User: The target is FlgA, a flagellar P-ring formation protein from Burkholderiaceae: MQGTYYVAARALSPGEVLTAADLVAHDGDLTQLPLAIITDPGQAVGGTSLVRVAAGLPLRQDMLRSASSVTIGQTVRVVAAGKGFTISSEGSVMNNAGPGQQVRVRLAAGQIVTAVVKDSGTVEIPL
My starting nanobody is: QVKLEESGGGLVQAGGSLRLSCAASGRTSSIRVMGWFRQTPGKERELVAAIVVRVNFPHYADSVKGRFTISRDNAKSTVYLQMNSLKPEDTAVYYCAAYQKRDDRNYWGPGTQVTVSS

Here is the predicted structure of the unmutated complex.
Amino acid sequence: MQGTYYVAARALSPGEVLTAADLVAHDGDLTQLPLAIITDPGQAVGGTSLVRVAAGLPLRQDMLRSASSVTIGQTVRVVAAGKGFTISSEGSVMNNAGPGQQVRVRLAAGQIVTAVVKDSGTVEIPL
Amino acid sequence: QVKLEESGGGLVQAGGSLRLSCAASGRTSSIRVMGWFRQTPGKERELVAAIVVRVNFPHYADSVKGRFTISRDNAKSTVYLQMNSLKPEDTAVYYCAAYQKRDDRNYWGPGTQVTVSS
Repeated sequence: MQGTYYVAARALSPGEVLTAADLVAHDGDLTQLPLAIITDPGQAVGGTSLVRVAAGLPLRQDMLRSASSVTIGQTVRVVAAGKGFTISSEGSVMNNAGPGQQVRVRLAAGQIVTAVVKDSGTVEIPL
Repeated sequence: QVKLEESGGGLVQAGGSLRLSCAASGRTSSIRVMGWFRQTPGKERELVAAIVVRVNFPHYADSVKGRFTISRDNAKSTVYLQMNSLKPEDTAVYYCAAYQKRDDRNYWGPGTQVTVSS
């Protein structure tokens, strides 16, 4: 499976915030790359490196905390939307997750729901 | 393809309670949201309460929070609206609505009148 992935343009230390200049696009066979490889620069830019990353190393999502991520204990807006229905409430995040990833959220009534991260403040229950 | 029928409306004194029911029939397996809207003469229809049926996730308009409770019978495509501490401003026609994912459209009931007297 051919596609674009991103490698570190330079060595990255834990705690560093990535910019677009820190990513280099490569084309290659994605099946030969580590799991959770970053294929969209939006998954990385603005994020924080969690580990030391050597220059040239393919970037993985588990190496970074995304700018649009949610973290355990964070209060988020939980939304569900249909035609004419706009439903929202607040909940507490139960696992760290980045955009597009699943997250478990405890609602005010105590129930736990599974949602998808939309951004750093919003998660969505798929209808 | 989905039919909704409300019941439980009527006349009640301020401070009183009513419980509305909405039964769905037809192709109900794809209903994802059910809820209640209300309309007074001269005003737009407004959302009162809704529930995401798969996860029992309720939502309330600010004007009814703490007074109204939406619930669903897990075994049926039926939702209830328990209306407590009713005020004259709650007087309206209450409509049940359902969002069906298969058709990507809303279905509506004919409405039931709730009248709250001073």
Where do they meet?

Advisor: Mainly along target strands bearing Val78, Phe85, Ile87 and Leu107, and at the target's loop residues Lys83, Ile125 and Leu127. Numbering is sequential along each chain, not an antibody scheme. All structures and binding outcomes here are computed rather than measured.

User: Binder Tyr99, in CDR3, rests against target Lys83 and Phe85. Will the target be bound less tightly after p.Tyr99Pro?

Advisor: Yes, less tightly, by prediction, so tyrosine stays. No reliable pose emerges, but proline removes the aromatic ring and may distort the backbone.

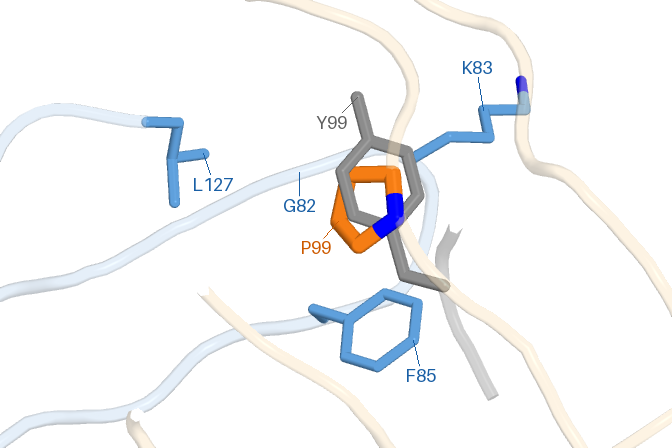
Binder p.Tyr99Pro near target Lys83 and Phe85, with the old side chain gray, the new one orange and target residues blue. In every panel, a dashed line is a polar contact in that particular model; only those that persist from model to model count as bonds in the text.

User: Val33, in CDR1, touches target Phe85, Ile87 and Leu127. Is p.Val33Ile an upgrade?

Advisor: Yes, a predicted upgrade, and the new baseline. Isoleucine keeps those partners, its extra carbon probably filling the hydrophobic patch better. Binder Tyr99 gains target Gly82 and Leu127, while binder Val52 loses Leu127.

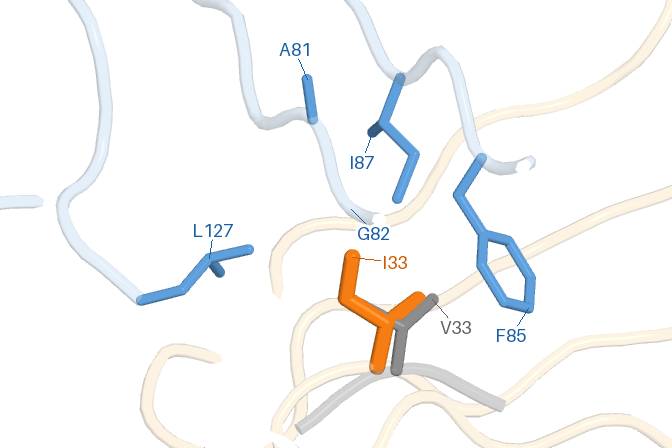
Binder p.Val33Ile with target Phe85, Ile87 and Leu127.

User: Gly35, in CDR1, grazes target Phe85, while binder Tyr99 contacts target Gly82, Lys83, Phe85 and Leu127. So if I introduce p.Gly35Ile + p.Tyr99Glu, does binding go down?

Advisor: Yes, predicted binding drops sharply, leaving no trustworthy pose. Crowding from isoleucine or a charge beside target Phe85 could be responsible.

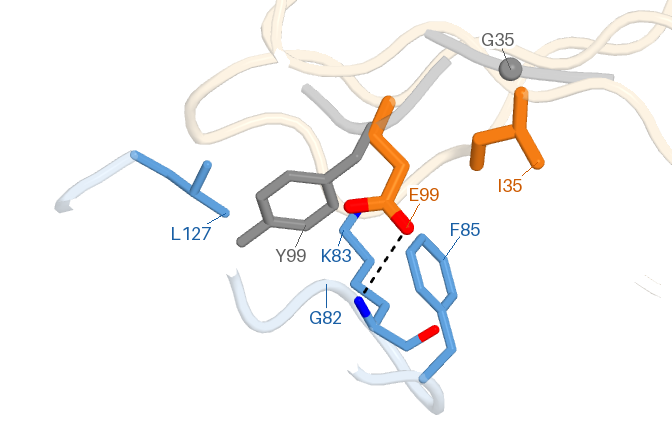
Binder p.Gly35Ile + p.Tyr99Glu with target Lys83, Phe85 and Leu127.

User: Phe57, in CDR2, lies against target Val78, Ile87, Ser88, Ser89, Leu107 and Ile125. I need a binder at least as good as the baseline. Does p.Phe57Met clear that bar?

Advisor: Yes, it is predicted to surpass it, and is carried forward. Methionine keeps target Val78, Ser89, Leu107 and Ile125, perhaps fitting more comfortably than a rigid ring. Binder Asn106 gains contact with target Lys83, and binder Val55 loses target Ile125.

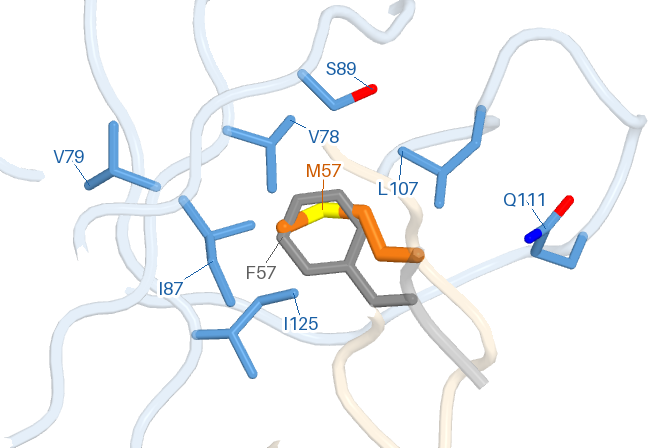
Binder p.Phe57Met with target Val78, Ser89, Leu107 and Ile125.

User: In CDR3, Arg105 has no stable partner, while Asn106 touches target Lys83 and Phe85 and hydrogen-bonds to the lysine's backbone. Will the target be bound less tightly after p.Arg105Glu + p.Asn106Thr?

Advisor: No, more tightly in the prediction, so both join the baseline. Glu105 forms a salt bridge with target Lys83, and Thr106 retains only the hydrogen bond. Charge pairing or a better-seated loop might help, but neither substitution can take the credit alone.

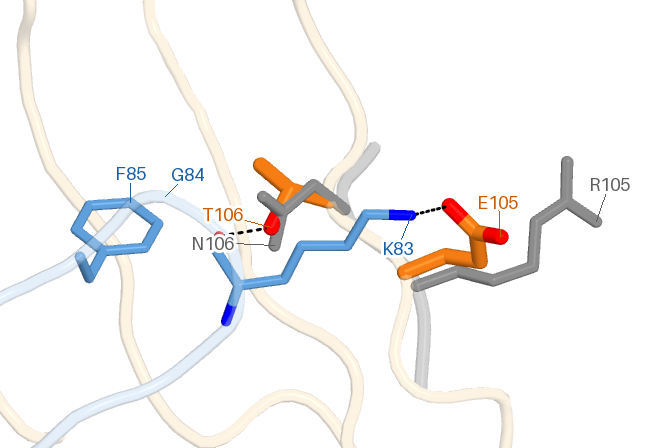
Binder p.Arg105Glu + p.Asn106Thr with target Lys83, Gly84 and Phe85.

User: Met34, in CDR1, only brushes target Phe85. Is p.Met34Arg an upgrade?

Advisor: No, more of a predicted sidegrade, so methionine stays. Arginine's contact is just as marginal, which probably explains it.

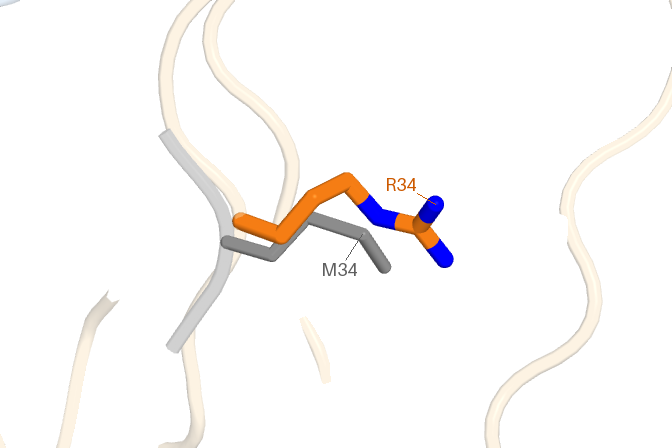
Binder p.Met34Arg, with no target residue close enough to draw.

User: Binder Met57 sits among target Val78, Ser89, Leu107 and Ile125. If I introduce p.Met57Tyr, does binding go down?

Advisor: Yes, modelled binding drops. Tyrosine keeps those contacts, adds target Ile87 and hydrogen-bonds to the backbone of target Val78 and Ser89, but binder Val52 loses Ile87. As with phenylalanine, accommodating a ring may cost more than its extra contacts repay.

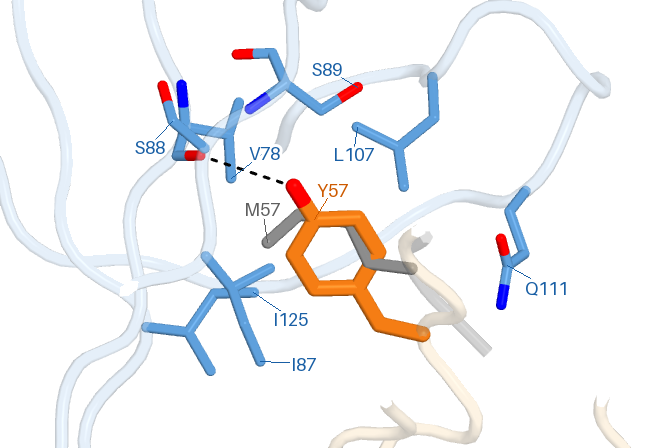
Binder p.Met57Tyr with target Val78, Ile87 and Ser89.

User: Ser30, in CDR1, makes no lasting target contact. Does the p.Ser30Gly variant at least equal the baseline?

Advisor: Yes, it is predicted to match it, though it is not adopted. Glycine finds no partner either, suggesting this side chain matters little.

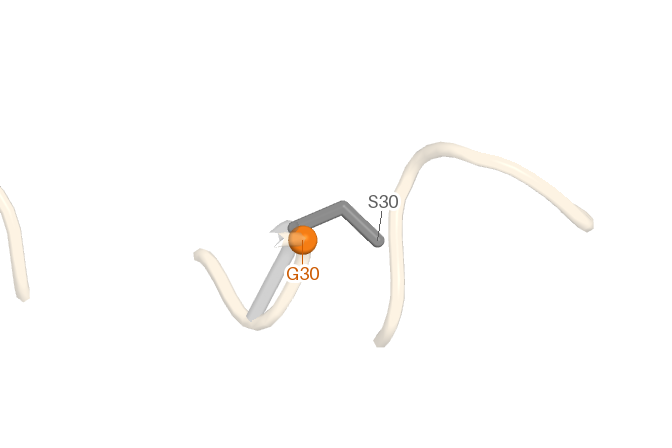
Binder p.Ser30Gly, with no target residue within drawing range.

User: The backbone of Asn56, in CDR2, hydrogen-bonds to target Gln111, and binder Tyr99 spans target Gly82, Lys83, Phe85 and Leu127. Will the target be bound less tightly after p.Asn56Gly + p.Tyr99Trp?

Advisor: Yes, far less tightly, as modelled. Gly56 keeps the bond, but Trp99 holds only target Phe85, which binder Phe37, Leu47 and Ala50 all lose. Binder Met57 gains target Ser88. A looser CDR2, the larger ring or both may shift the nanobody.

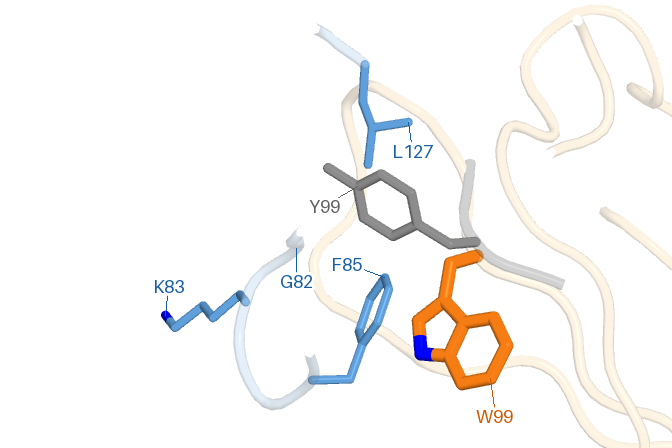
Binder p.Tyr99Trp with target Gly82, Lys83, Phe85 and Leu127.

User: Binder Met57 covers the target's Val78 patch, and binder Tyr99 its Phe85 patch. Is p.Met57Leu + p.Tyr99Val an upgrade?

Advisor: No, a large predicted downgrade. Leu57 keeps only target Ser89 and Leu107, and Val99 only target Phe85. Binder Leu47 and Ala50 lose Phe85, and binder Asn56 loses target Gln111. Binder Arg102 gains a backbone bond to target Lys83 and a salt bridge to target Glu124, but nears the target's like-charged Lys118. The shorter side chains may lack reach, though their effects cannot be separated.

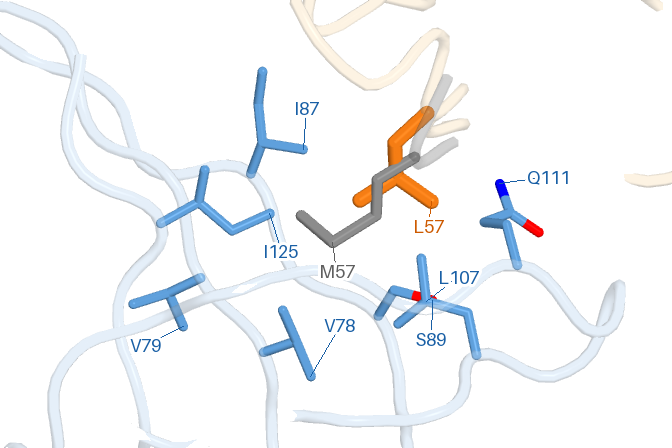
Binder p.Met57Leu with target Val78, Ser89, Leu107 and Ile125.

User: Binder Tyr99 meets target Gly82, Lys83, Phe85 and Leu127, while its neighbor Gln100 has no consistent contact. If I introduce p.Tyr99Trp + p.Gln100Val, does binding go down?

Advisor: No, predicted binding holds steady, and the baseline stays. Trp99 keeps tyrosine's partners, and Val100 remains unengaged. Another aromatic can evidently serve, so the earlier loss probably involves Gly56, alone or in combination.

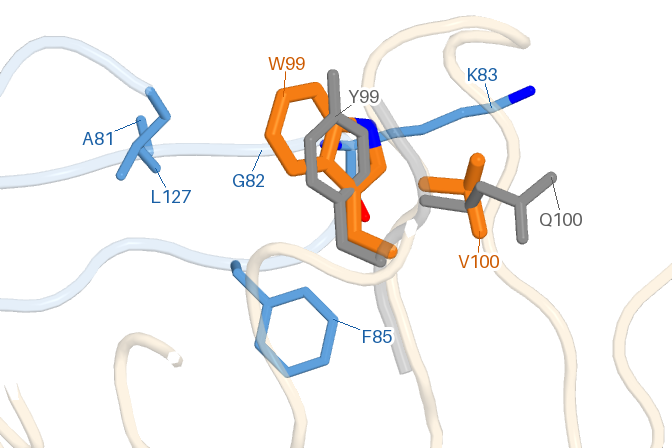
Binder p.Tyr99Trp + p.Gln100Val with target Lys83, Phe85 and Leu127.

User: Pro58, in CDR2, skims target Ser88 and Ser89. I need to match the baseline at least. Does p.Pro58His clear that bar?

Advisor: Yes, it matches it in the prediction, without replacing it. Histidine also just skims those serines, probably too lightly to matter.

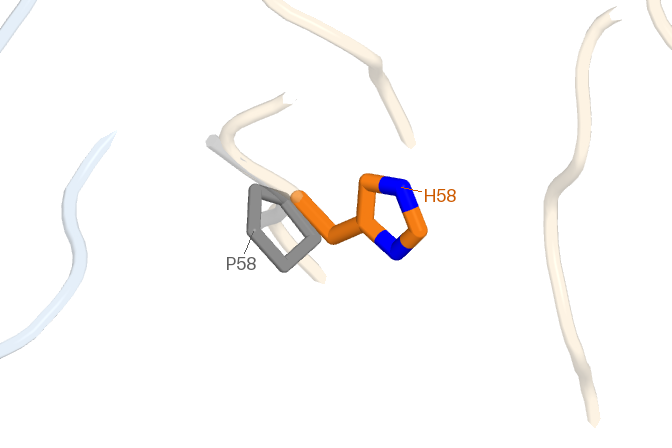
Binder p.Pro58His, with no target residue near enough to show.

User: Arg54, in CDR2, has no persistent target partner. Will the target be bound less tightly after p.Arg54Ala?

Advisor: No, about equally tightly, as computed, so arginine remains. Alanine has no partner either, and the charge seems unnecessary.

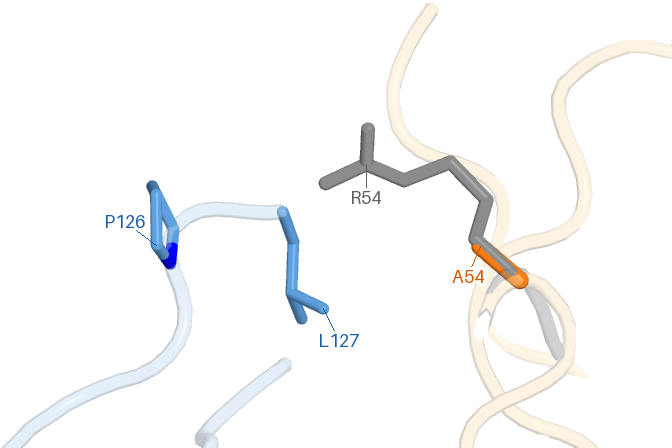
Binder p.Arg54Ala with target Pro126 and Leu127.

User: Binder Tyr99 lies on the target's Phe85 patch, and binder Glu105 pairs with target Lys83. Is p.Tyr99Trp + p.Glu105Arg an upgrade?

Advisor: No, a computed sidegrade, and it is not kept. Trp99 preserves tyrosine's contacts, binder Ile33 gains target Ala81, and the salt bridge disappears. That bridge may be dispensable, hinting that Thr106 contributes to the earlier gain, although tryptophan could be masking a loss.

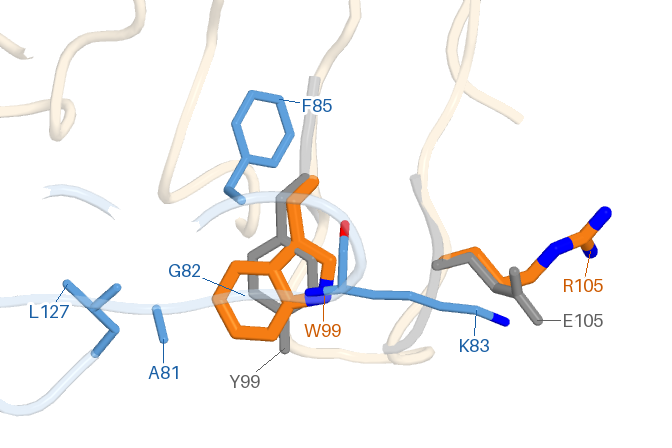
Binder p.Tyr99Trp + p.Glu105Arg with target Ala81, Lys83 and Phe85.

User: Given that bridge from binder Glu105 to target Lys83, does binding go down if I introduce p.Glu105Asp?

Advisor: No, it is expected to hold steady, and glutamate stays. Aspartate forms the same bridge, so the shorter acid apparently reaches far enough.

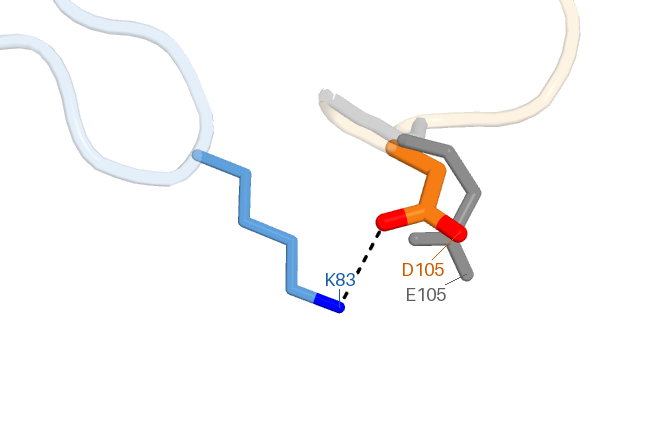
Binder p.Glu105Asp with target Lys83.

User: The ring of binder Tyr99 contacts target Gly82, Lys83, Phe85 and Leu127. Is the p.Tyr99Asp variant at least as good as the baseline?

Advisor: No, it is predicted to fall far short. Aspartate hydrogen-bonds to the backbone of target Lys83 and Gly84, and binder Thr106 also bonds to Gly84. However, binder positions 32, 99 and 101 all lose target Leu127. A small charged group probably cannot replace the ring's broad nonpolar surface.

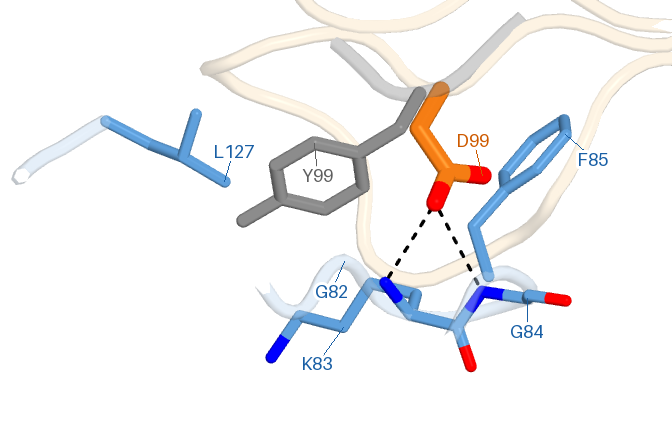
Binder p.Tyr99Asp with target Lys83, Gly84, Phe85 and Leu127.

User: Ala50, in CDR2, touches target Phe85 and Ile87. Will the target be bound less tightly after p.Ala50Gly?

Advisor: No, about equally tightly by prediction, so alanine stays. Glycine merely grazes target Ile87, suggesting the methyl group contributes little.

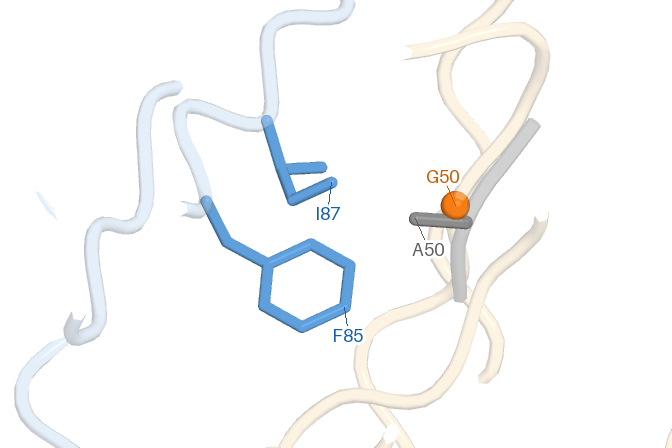
Binder p.Ala50Gly with target Phe85 and Ile87.

User: Which design comes out best overall?

Advisor: The one carrying p.Val33Ile + p.Phe57Met + p.Arg105Glu + p.Asn106Thr. It is predicted to bind far better than the starting nanobody, with moderate confidence in the modelled interface.

Its sequence is: QVKLEESGGGLVQAGGSLRLSCAASGRTSSIRIMGWFRQTPGKERELVAAIVVRVNMPHYADSVKGRFTISRDNAKSTVYLQMNSLKPEDTAVYYCAAYQKRDDETYWGPGTQVTVSS

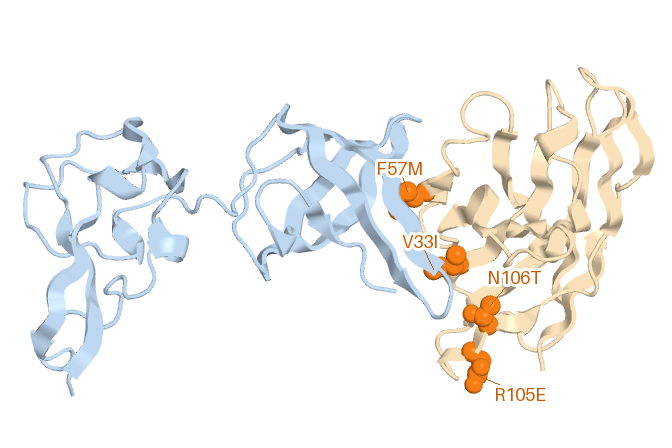
The whole final complex, with the target pale blue, the binder pale orange and side chains that differ from the start as orange spheres.

User: What does this target want from a binder?

Advisor: The predictions favor well-fitted hydrophobic cover over target Phe85, Ile87 and Leu127. On the binder, that means isoleucine over valine at 33 and a large aromatic at 99, with tyrosine working and tryptophan tolerated in some combinations. Framework Phe37 and Leu47 also line target Phe85. At binder position 57, facing target Val78, Leu107 and Ile125, flexible methionine is favored over phenylalanine or tyrosine.

Around this core, binder His59, Lys101 and Thr106 hydrogen-bond to the target's backbone, and the binder's backbone at 55 and 56 bonds to target Gln111. Near target Lys83, the predictions favor Thr106 together with either acid at 105, though the salt bridge may be optional. Binder positions 30, 34, 50, 54, 58 and 100 tolerate the substitutions tried, without benefit.

The predictions argue against proline, small or acidic residues at 99. Isoleucine at 35, glycine at 56 and leucine at 57 are suspect, but appear only in paired substitutions. Extra hydrogen bonds are not favored when they come at the expense of hydrophobic fit.